# Designing a minibinder for a MarR family regulator

The target is a DNA-binding MarR family transcriptional regulator from Actinomycetota.

Target sequence: MSNPMQPAAVVHADEVAALQDVSLRLTRKLRKRSQTELTMSQISALSTIQRHGPLRVGDLARREQISKSSVTRLVARLEETDYLERRVDPEDGRSFVVVITAHGHDLLAASRQRANEFLAHQVGRLSEDDRHAIFAALPSLERLVTLS

Starting binder: GDSRFTVRVILTDGTELTLELDVSELDADEIRQAFDEFLDILIQSNPTSLVPQFIFDFEGDDDDDEFDIFLRLADEMVNEYDNFADDFFDSVDQ

Predicted starting complex, target first:
Amino acid sequence: MSNPMQPAAVVHADEVAALQDVSLRLTRKLRKRSQTELTMSQISALSTIQRHGPLRVGDLARREQISKSSVTRLVARLEETDYLERRVDPEDGRSFVVVITAHGHDLLAASRQRANEFLAHQVGRLSEDDRHAIFAALPSLERLVTLS
Amino acid sequence: GDSRFTVRVILTDGTELTLELDVSELDADEIRQAFDEFLDILIQSNPTSLVPQFIFDFEGDDDDDEFDIFLRLADEMVNEYDNFADDFFDSVDQ
Repeated sequence: MSNPMQPAAVVHADEVAALQDVSLRLTRKLRKRSQTELTMSQISALSTIQRHGPLRVGDLARREQISKSSVTRLVARLEETDYLERRVDPEDGRSFVVVITAHGHDLLAASRQRANEFLAHQVGRLSEDDRHAIFAALPSLERLVTLS
Repeated sequence: GDSRFTVRVILTDGTELTLELDVSELDADEIRQAFDEFLDILIQSNPTSLVPQFIFDFEGDDDDDEFDIFLRLADEMVNEYDNFADDFFDSVDQ
């Protein structure tokens, strides 16, 4: 109905697989360069709090798909290092929420900056034609990742 | 005590691999061996293109020392997998 006069788009399976493979390999390389003194579980929890704002321990456990016991211990470690703090929940005075601190934001920003510096270095080693092609593709990649 | 550490690995095709350890019965060397064996299974299951999502969990009344050891060993497992994957994909020789 919507496209009776328009030819079907040709999507080549090999190109889709290559796009997936390259994207996953790039993600892994950036993760390796994003590492901090915190464990992967601690970084995941801290990032989730950064994205979703103040969270109860139960909400954090649900988002991380781990037990409340694990979250409680992760939170304790992150409090010890001042990357997050507890506050009394303003909606319920008997509950607490965990909130990322300025130090937590700085840790995550430094982590992202290290990955960015690695990527900038790798891009600088490419030919001018390759850099141009990659950056020219960015608007299309942005549209791709924002599709519902 | 009933203390259990769980590693869940979710591959991009939706396959899930799980390791459960009763850490009340294991020392650090035994936990390391179990992680190494699980890593071997993971590599054989997904050697080339899939980037696993790692989820590390525990339940029970572990003391802080065992939890810390578990988290450090879990990070080492992820680093070993990432190094294997980098070597596999980034090999420049025939």

Every structure and every change in binding described here comes from prediction, not measurement.

## Helix 2 and strand 3

Q: What does L71Q + D82Q do to the starting design? In the binder's helix 2, L71 grazes the target's T39, S41 and L74, while D82 lies against its R28 and forms a salt bridge with R31.

A: The candidate ranks worse, so the starting design remains the current lead. No reliable binding arrangement emerges. Losing a charge pair or making a greasy position polar could each be responsible.

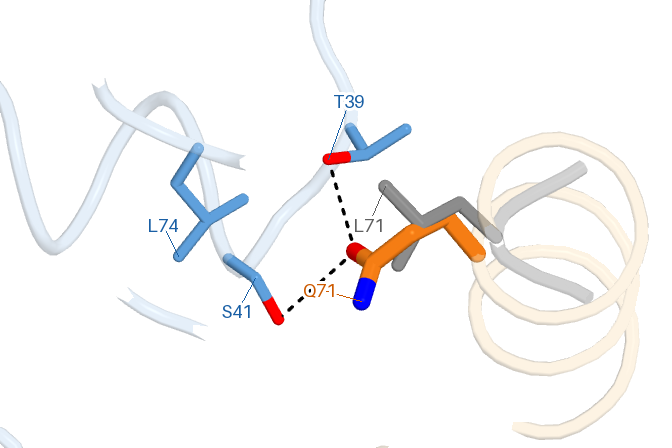
L71Q beside the target's T39, S41 and L74, with the old side chain in gray, the new one in orange and target residues in blue. Here and below, any dashes link polar atoms that lie close in one sampled model; only those that persist from model to model count as bonds in the text.

Q: How does F56M + D57N + F67M + D90S fare? On strand 3, F56 brushes the target's M40, S41 and I66, and D57 rests on I66 and hydrogen-bonds to S67 and S70. In helix 2, F67 sits against the target's R73 and L74, and D90 skims R25 and K29.

A: Predicted affinity decreases sharply, and the edits are dropped. The binder's placement becomes uncertain. Two aromatic rings and two negative charges go at once, so no single cause stands out.

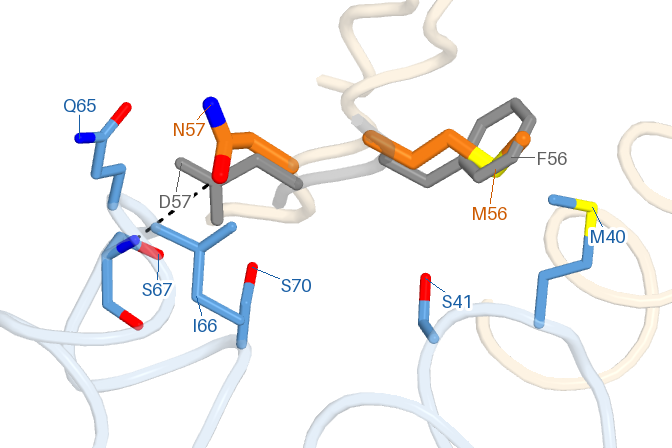
D57N and F56M with the target's M40, S41, Q65, I66, S67 and S70.

Q: What about N83T + A85E in helix 2? N83 hydrogen-bonds to the target's K32, and A85 nestles against its R28.

A: The ranking is essentially unchanged, and the current lead stays. T83 and E85 only graze those partners. The binder's D82 gains a salt bridge with the target's R28, while its F54 leaves the target's M40, so gains and losses may cancel.

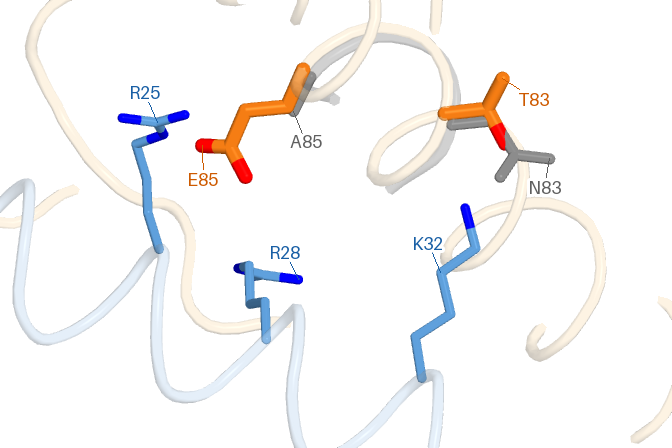
A85E and N83T near the target's R25, R28 and K32.

Q: How does D75Q + N79S compare, earlier in the same helix? D75 leans on the target's T39 and accepts a hydrogen bond from the M40 backbone. N79 hydrogen-bonds to the target's Q35.

A: The pair is predicted to weaken binding and is set aside. The complex cannot be modelled with confidence. A short carboxylate suits a backbone NH, and a longer, neutral glutamine may fit less well, though serine could also fall short of the target's Q35.

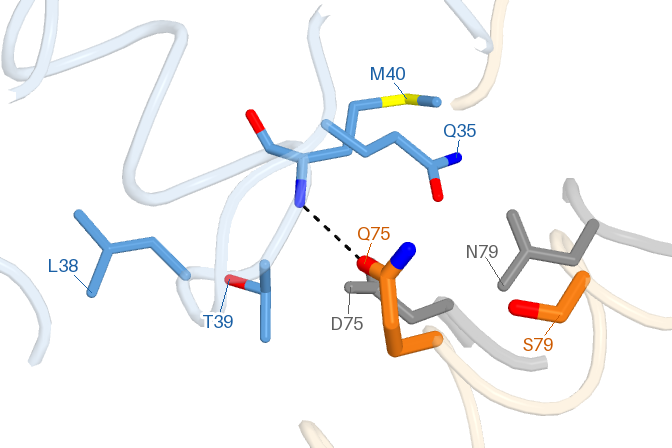
D75Q and N79S with the target's Q35, L38, T39 and M40.

## The end of helix 2 and the loop before strand 3

Q: What comes of D36F + D62G + F89Y + D93N? D36 in helix 1 and D93 in helix 2 have no lasting partner on the target. The loop residue D62 hydrogen-bonds through its backbone to the target's R73, and F89 lies along its R25.

A: Predicted affinity increases, making this the current lead. G62 keeps the backbone bond, which needs no side chain, and Y89 stays on the target's R25, now also brushed by N93. F36 makes no stable contact. The binder's D65 gains a salt bridge with the target's R77, while its F54 leaves the target's M40. Removing three aspartates may ease repulsion within a very acidic binder, but no edit can be credited alone.

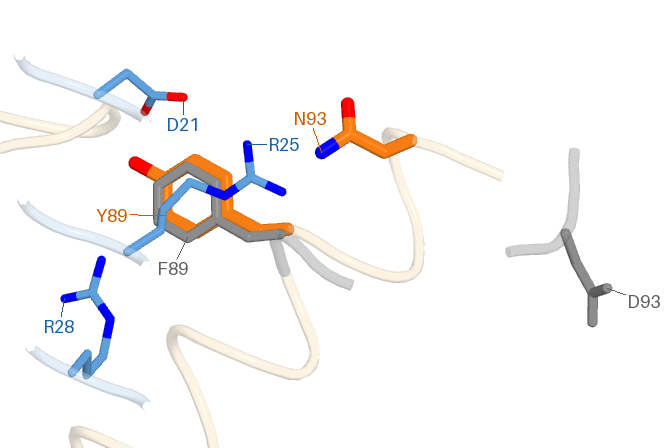
F89Y and D93N beside the target's D21, R25 and R28.

Q: And L50Q + P52Y? L50, in the loop, only skims the target's L24 and R28. P52, on strand 3, has no regular target contact.

A: This candidate ranks far better and becomes the current lead. Q50 hydrogen-bonds to the target's D21 and R28 while resting on L24. Glutamine both donates and accepts hydrogen bonds, which likely suits a spot between an acid and a base. Y52 stays clear of the target, but could help shape the strand. Elsewhere, the binder's D86 and D90 gain salt bridges with the target's K29 and R25, respectively.

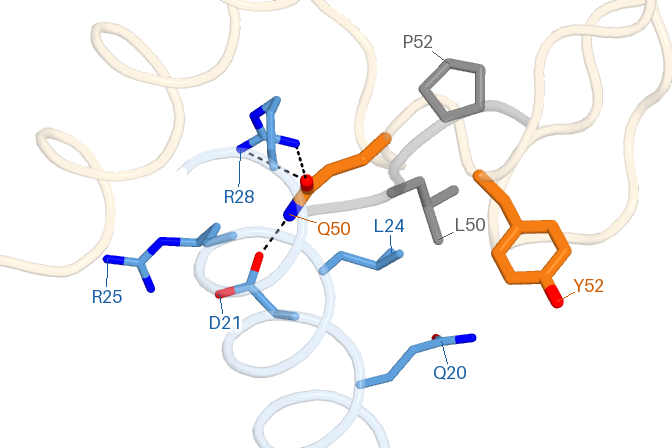
L50Q and P52Y with the target's Q20, D21, L24, R25 and R28.

## Strand 3 and the flanks of helix 2

Q: Where does Y52L + F56T land? Both are on strand 3, where Y52 has no persistent target contact and F56 now rests on the target's M40.

A: It is predicted to diminish binding greatly, and is not kept. L52 grazes the target's L24, and T56 hydrogen-bonds to its S41. That bond may be a poor trade for a large nonpolar ring, though the loss of Y52 could matter too.

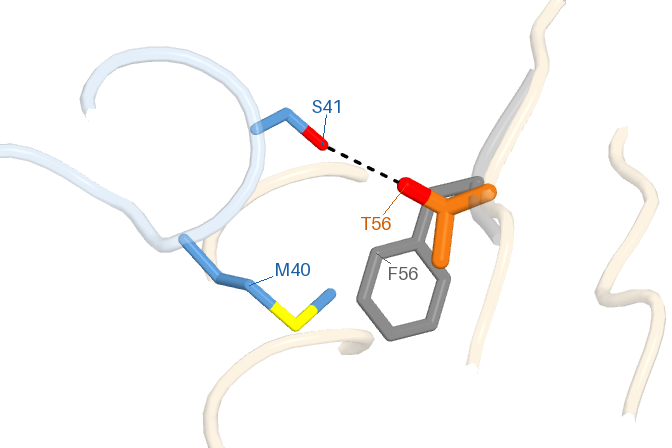
F56T next to the target's M40 and S41.

Q: What is the effect of R8L + T12V + D61P + F67H? R8, on strand 1, brushes the target's Q65. In the loops, T12 meets its Q20 and D61 skims R73. F67 lies against the target's S70, R73 and L74.

A: The candidate ranks far worse, leaving the current lead in place. L8 loses touch, while V12 and P61 keep similar contacts. H67 retains the target's R73 and L74 but not S70, which also loses its bond to the binder's F58 backbone. Histidine may be too small and polar here. Methionine at 67 was also part of a poor candidate, although neither edit was tested alone.

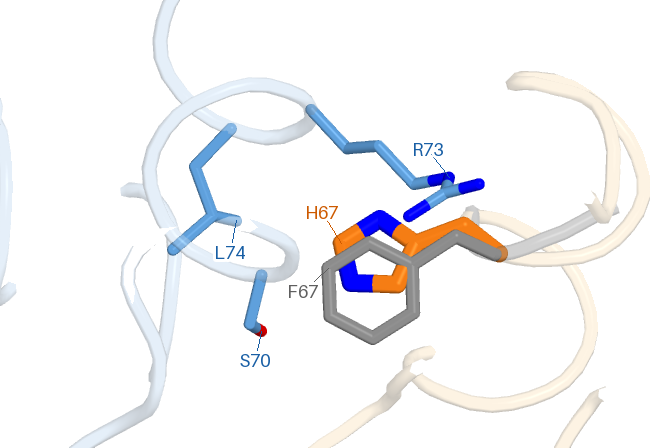
F67H among the target's S70, R73 and L74.

Q: What happens when two acids swap lengths in E59D + D75E? E59, on strand 3, touches the target's S67. D75 contacts its T39 and bonds to the M40 backbone.

A: Predicted affinity decreases, so neither edit carries forward. D59 no longer reaches the target. E75 keeps the old contacts and also presses on the target's M40, while the distant N93 loses the target's D21 and R25. The longer side chain may nudge helix 2 out of position.

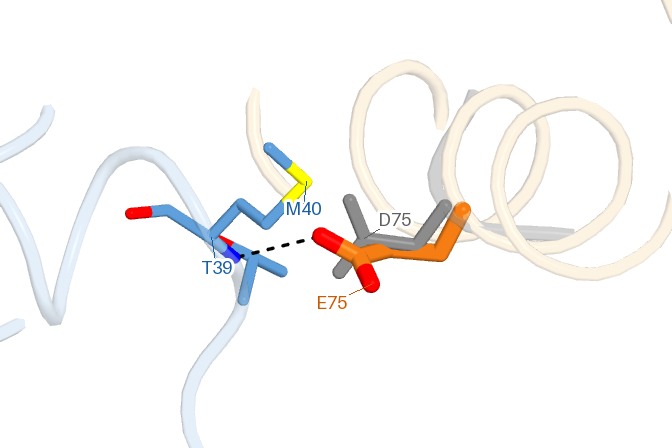
D75E with the target's T39 and M40.

Q: How does D82S + D86Y do in helix 2? D82 lies on the target's R28 and pairs with R31, and D86 forms salt bridges with its R28, K29 and K32.

A: It is predicted to weaken binding substantially and is discarded. The model yields no dependable complex. Both edits remove negative charge opposite a strongly basic helix, a likely cost that also fits the earlier candidate carrying D82Q.

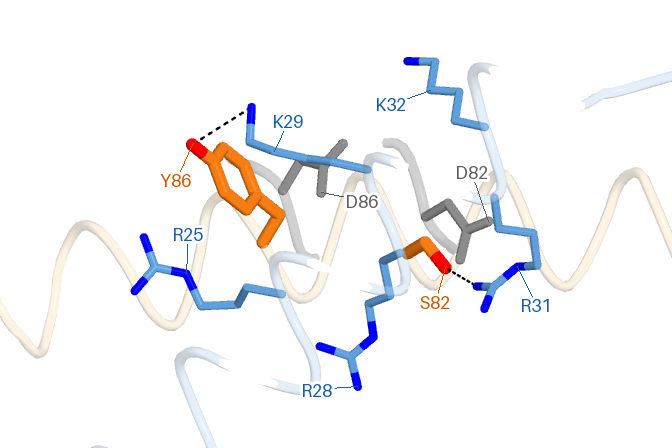
D86Y and D82S facing the target's R25, R28, K29, R31 and K32.

Q: What about D75Y + N93K? D75 sits by the target's T39 and bonds to the M40 backbone. N93 hydrogen-bonds to the target's D21 and touches R25.

A: The pair ranks worse, and the current lead holds. Y75 gives up the M40 bond, instead bonding to the target's T36 backbone and lying on L38 and T39. K93 forms a salt bridge with the target's D21, but the binder's D65 loses its own with the target's R77. All three replacements for D75 are larger and appear in lower-ranked candidates, suggesting that aspartate's short reach matters.

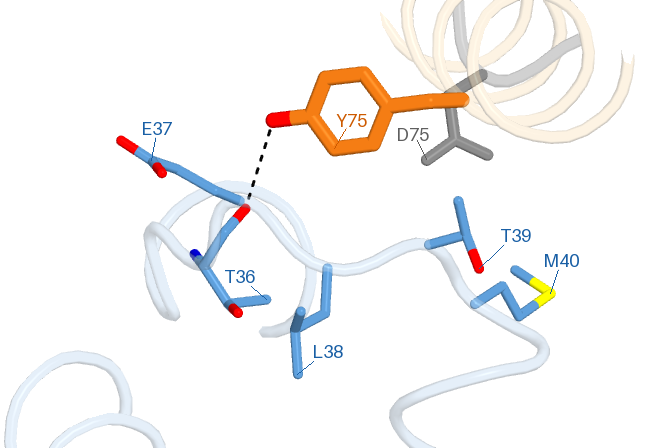
D75Y beside the target's T36, E37, L38, T39 and M40.

## The loops and their neighbors

Q: How does Q50I + G60D compare? Q50 hydrogen-bonds to the target's D21 and R28 and rests on L24. The G60 backbone bonds to the target's R73.

A: Predicted affinity decreases steeply, and the edits are dropped. I50 touches the target's D21 and L24, but its side chain cannot hydrogen-bond, supporting a role for glutamine's amide. D60 trades the backbone bond for a salt bridge with the target's R73, while the binder's F58 loses that arginine. Replacing a flexible glycine may also strain the loop.

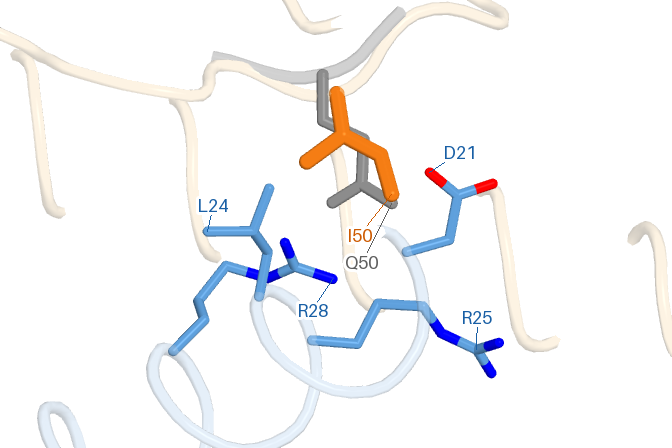
Q50I with the target's D21, L24, R25 and R28.

Q: What does T12P + F35L bring? T12 lies against the target's Q20, and F35, in helix 1, has no lasting target contact.

A: The pair is predicted to boost binding and becomes the current lead. P12 stays on the target's Q20, and L35 remains away from the interface. Q50 adds a bond to the target's D21 backbone, and D75 settles against its M40. Proline may stiffen the loop, or leucine may adjust the fold; the contacts cannot say which.

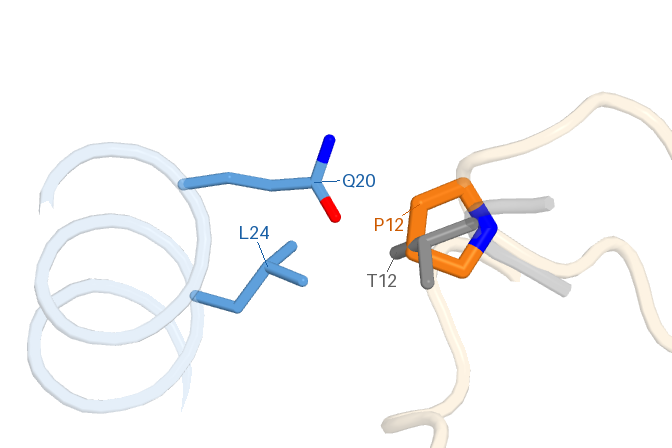
T12P near the target's Q20 and L24.

Q: How does V51I + I55T + D63N + N83G fare? In the loops, V51 and D63 graze the target's L24 and R73, respectively. I55, on strand 3, rests on the target's Q65, and N83 hydrogen-bonds to its K32.

A: It ranks much worse and is not kept. I51 and G83 lose contact, T55 only brushes the target's I66, and N63 still skims its R73. The binder's D90 also loses its salt bridge with the target's K29. Since the candidate with T83 was neutral, losing N83's bond seems an insufficient explanation. Glycine may loosen the helix, or threonine may offer too little nonpolar surface at 55.

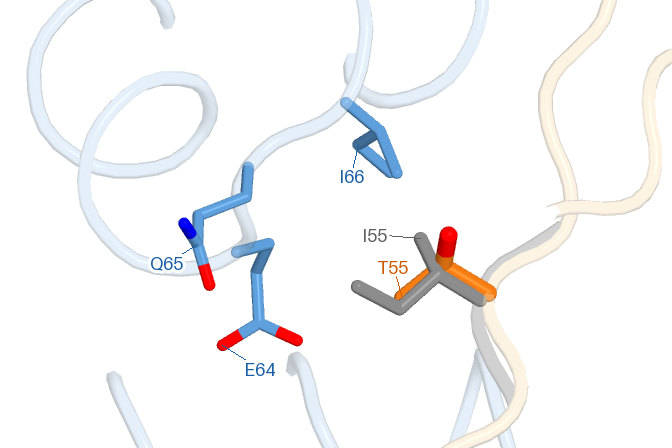
I55T with the target's E64, Q65 and I66.

## Around the end of strand 3

Q: What follows from Q33E + N46A + E59Q + A74G? E59 skims the target's S67 and S69. Q33 in helix 1, N46 in a loop and A74 in helix 2 have no regular target partners.

A: The set is predicted to diminish binding severely, so the current lead stays. No trustworthy arrangement is found, and the old contacts do not explain why. The fold may suffer, perhaps from a glycine within helix 2.

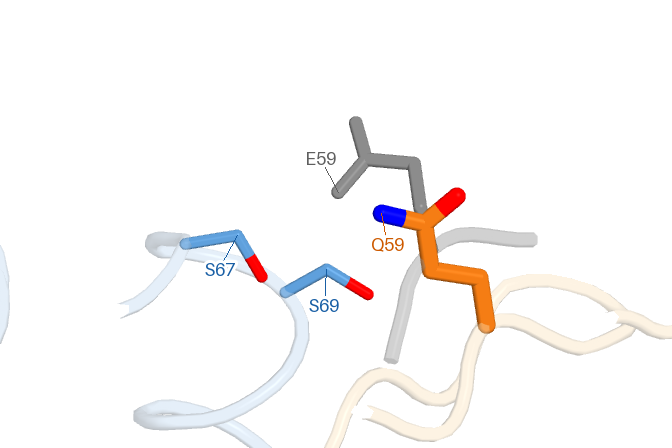
E59Q, laid onto the earlier design's pose, beside the target's S67 and S69.

Q: And E59Q + E80A? E59 again starts in light contact with the target's S67 and S69, while E80, in helix 2, has no stable contact.

A: Predicted affinity is about the same, and the current lead is retained. Q59 rests on the target's S67, A80 stays clear, and D75 eases off the target's M40. Position 59 apparently needs no charge, which points to the other edits in the previous candidate.

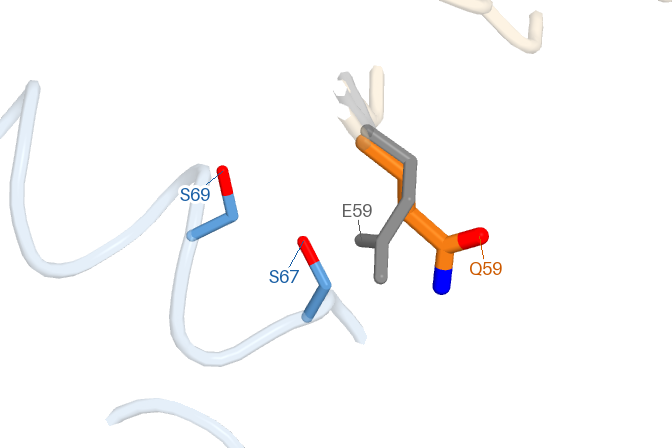
E59Q with the target's S67 and S69.

Q: What does Q50D + F56K + E59S + D64E do? Q50 bonds to the target's D21 and R28 and lies on L24 and R25. F56 brushes the target's S41 and I66, E59 skims its S67 and S69, and D64, in helix 2, touches its R73.

A: This candidate ranks far worse and is set aside. Its position on the target is unresolved. D50 would put an acid near the target's D21, and K56 would replace a nonpolar ring with a charge, so either could contribute.

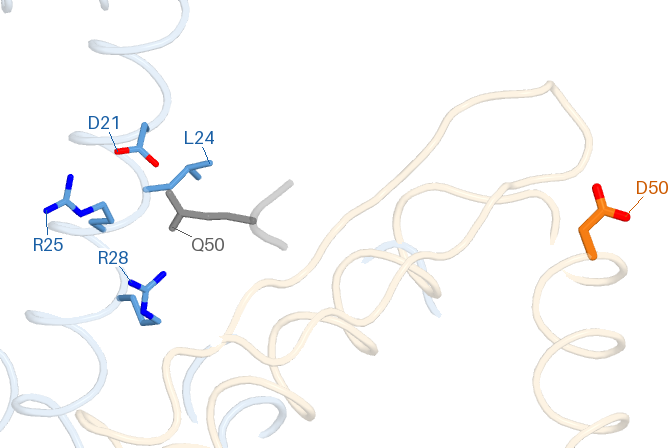
Q50D, laid onto the earlier design's pose, with the target's D21, L24, R25 and R28.

## What the target wants

The best design carries T12P + F35L + D36F + L50Q + P52Y + D62G + F89Y + D93N. It ranks far better than the start, and its interface is predicted with confidence.

Final binder: GDSRFTVRVILPDGTELTLELDVSELDADEIRQALFEFLDILIQSNPTSQVYQFIFDFEGDGDDDEFDIFLRLADEMVNEYDNFADDFYDSVNQ

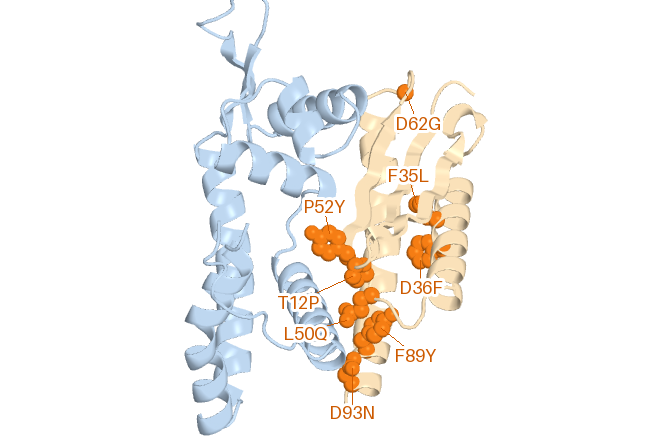
The final complex, with the target in pale blue, the binder in pale orange and side chains that differ from the start as orange spheres.

The predictions favor an acidic face on helix 2. The binder's D82, D86 and D90 meet the target's R25, R28, K29, R31 and K32, and its D65 and D68 pair with the target's R77. They also favor short acids for precise hydrogen bonds: D75 to the target's M40 backbone, and D57 to its S67 and S70.

At binder position 50, the preference is for a neutral amide that can link the target's D21 and R28. Nonpolar side chains are favored at 55, 56, 67 and 71, particularly phenylalanine at 56 and 67. Glycines at 60 and 62 engage the target's R73 through their backbones, while P12 and Y89 rest on its Q20 and R25.

The predictions argue against stripping the acidic face, enlarging D75, replacing Q50 with a greasy or acidic residue, or putting glycine into helix 2. A new salt bridge alone does not ensure a better rank. Because every candidate combines edits, each preference for a single position remains an inference.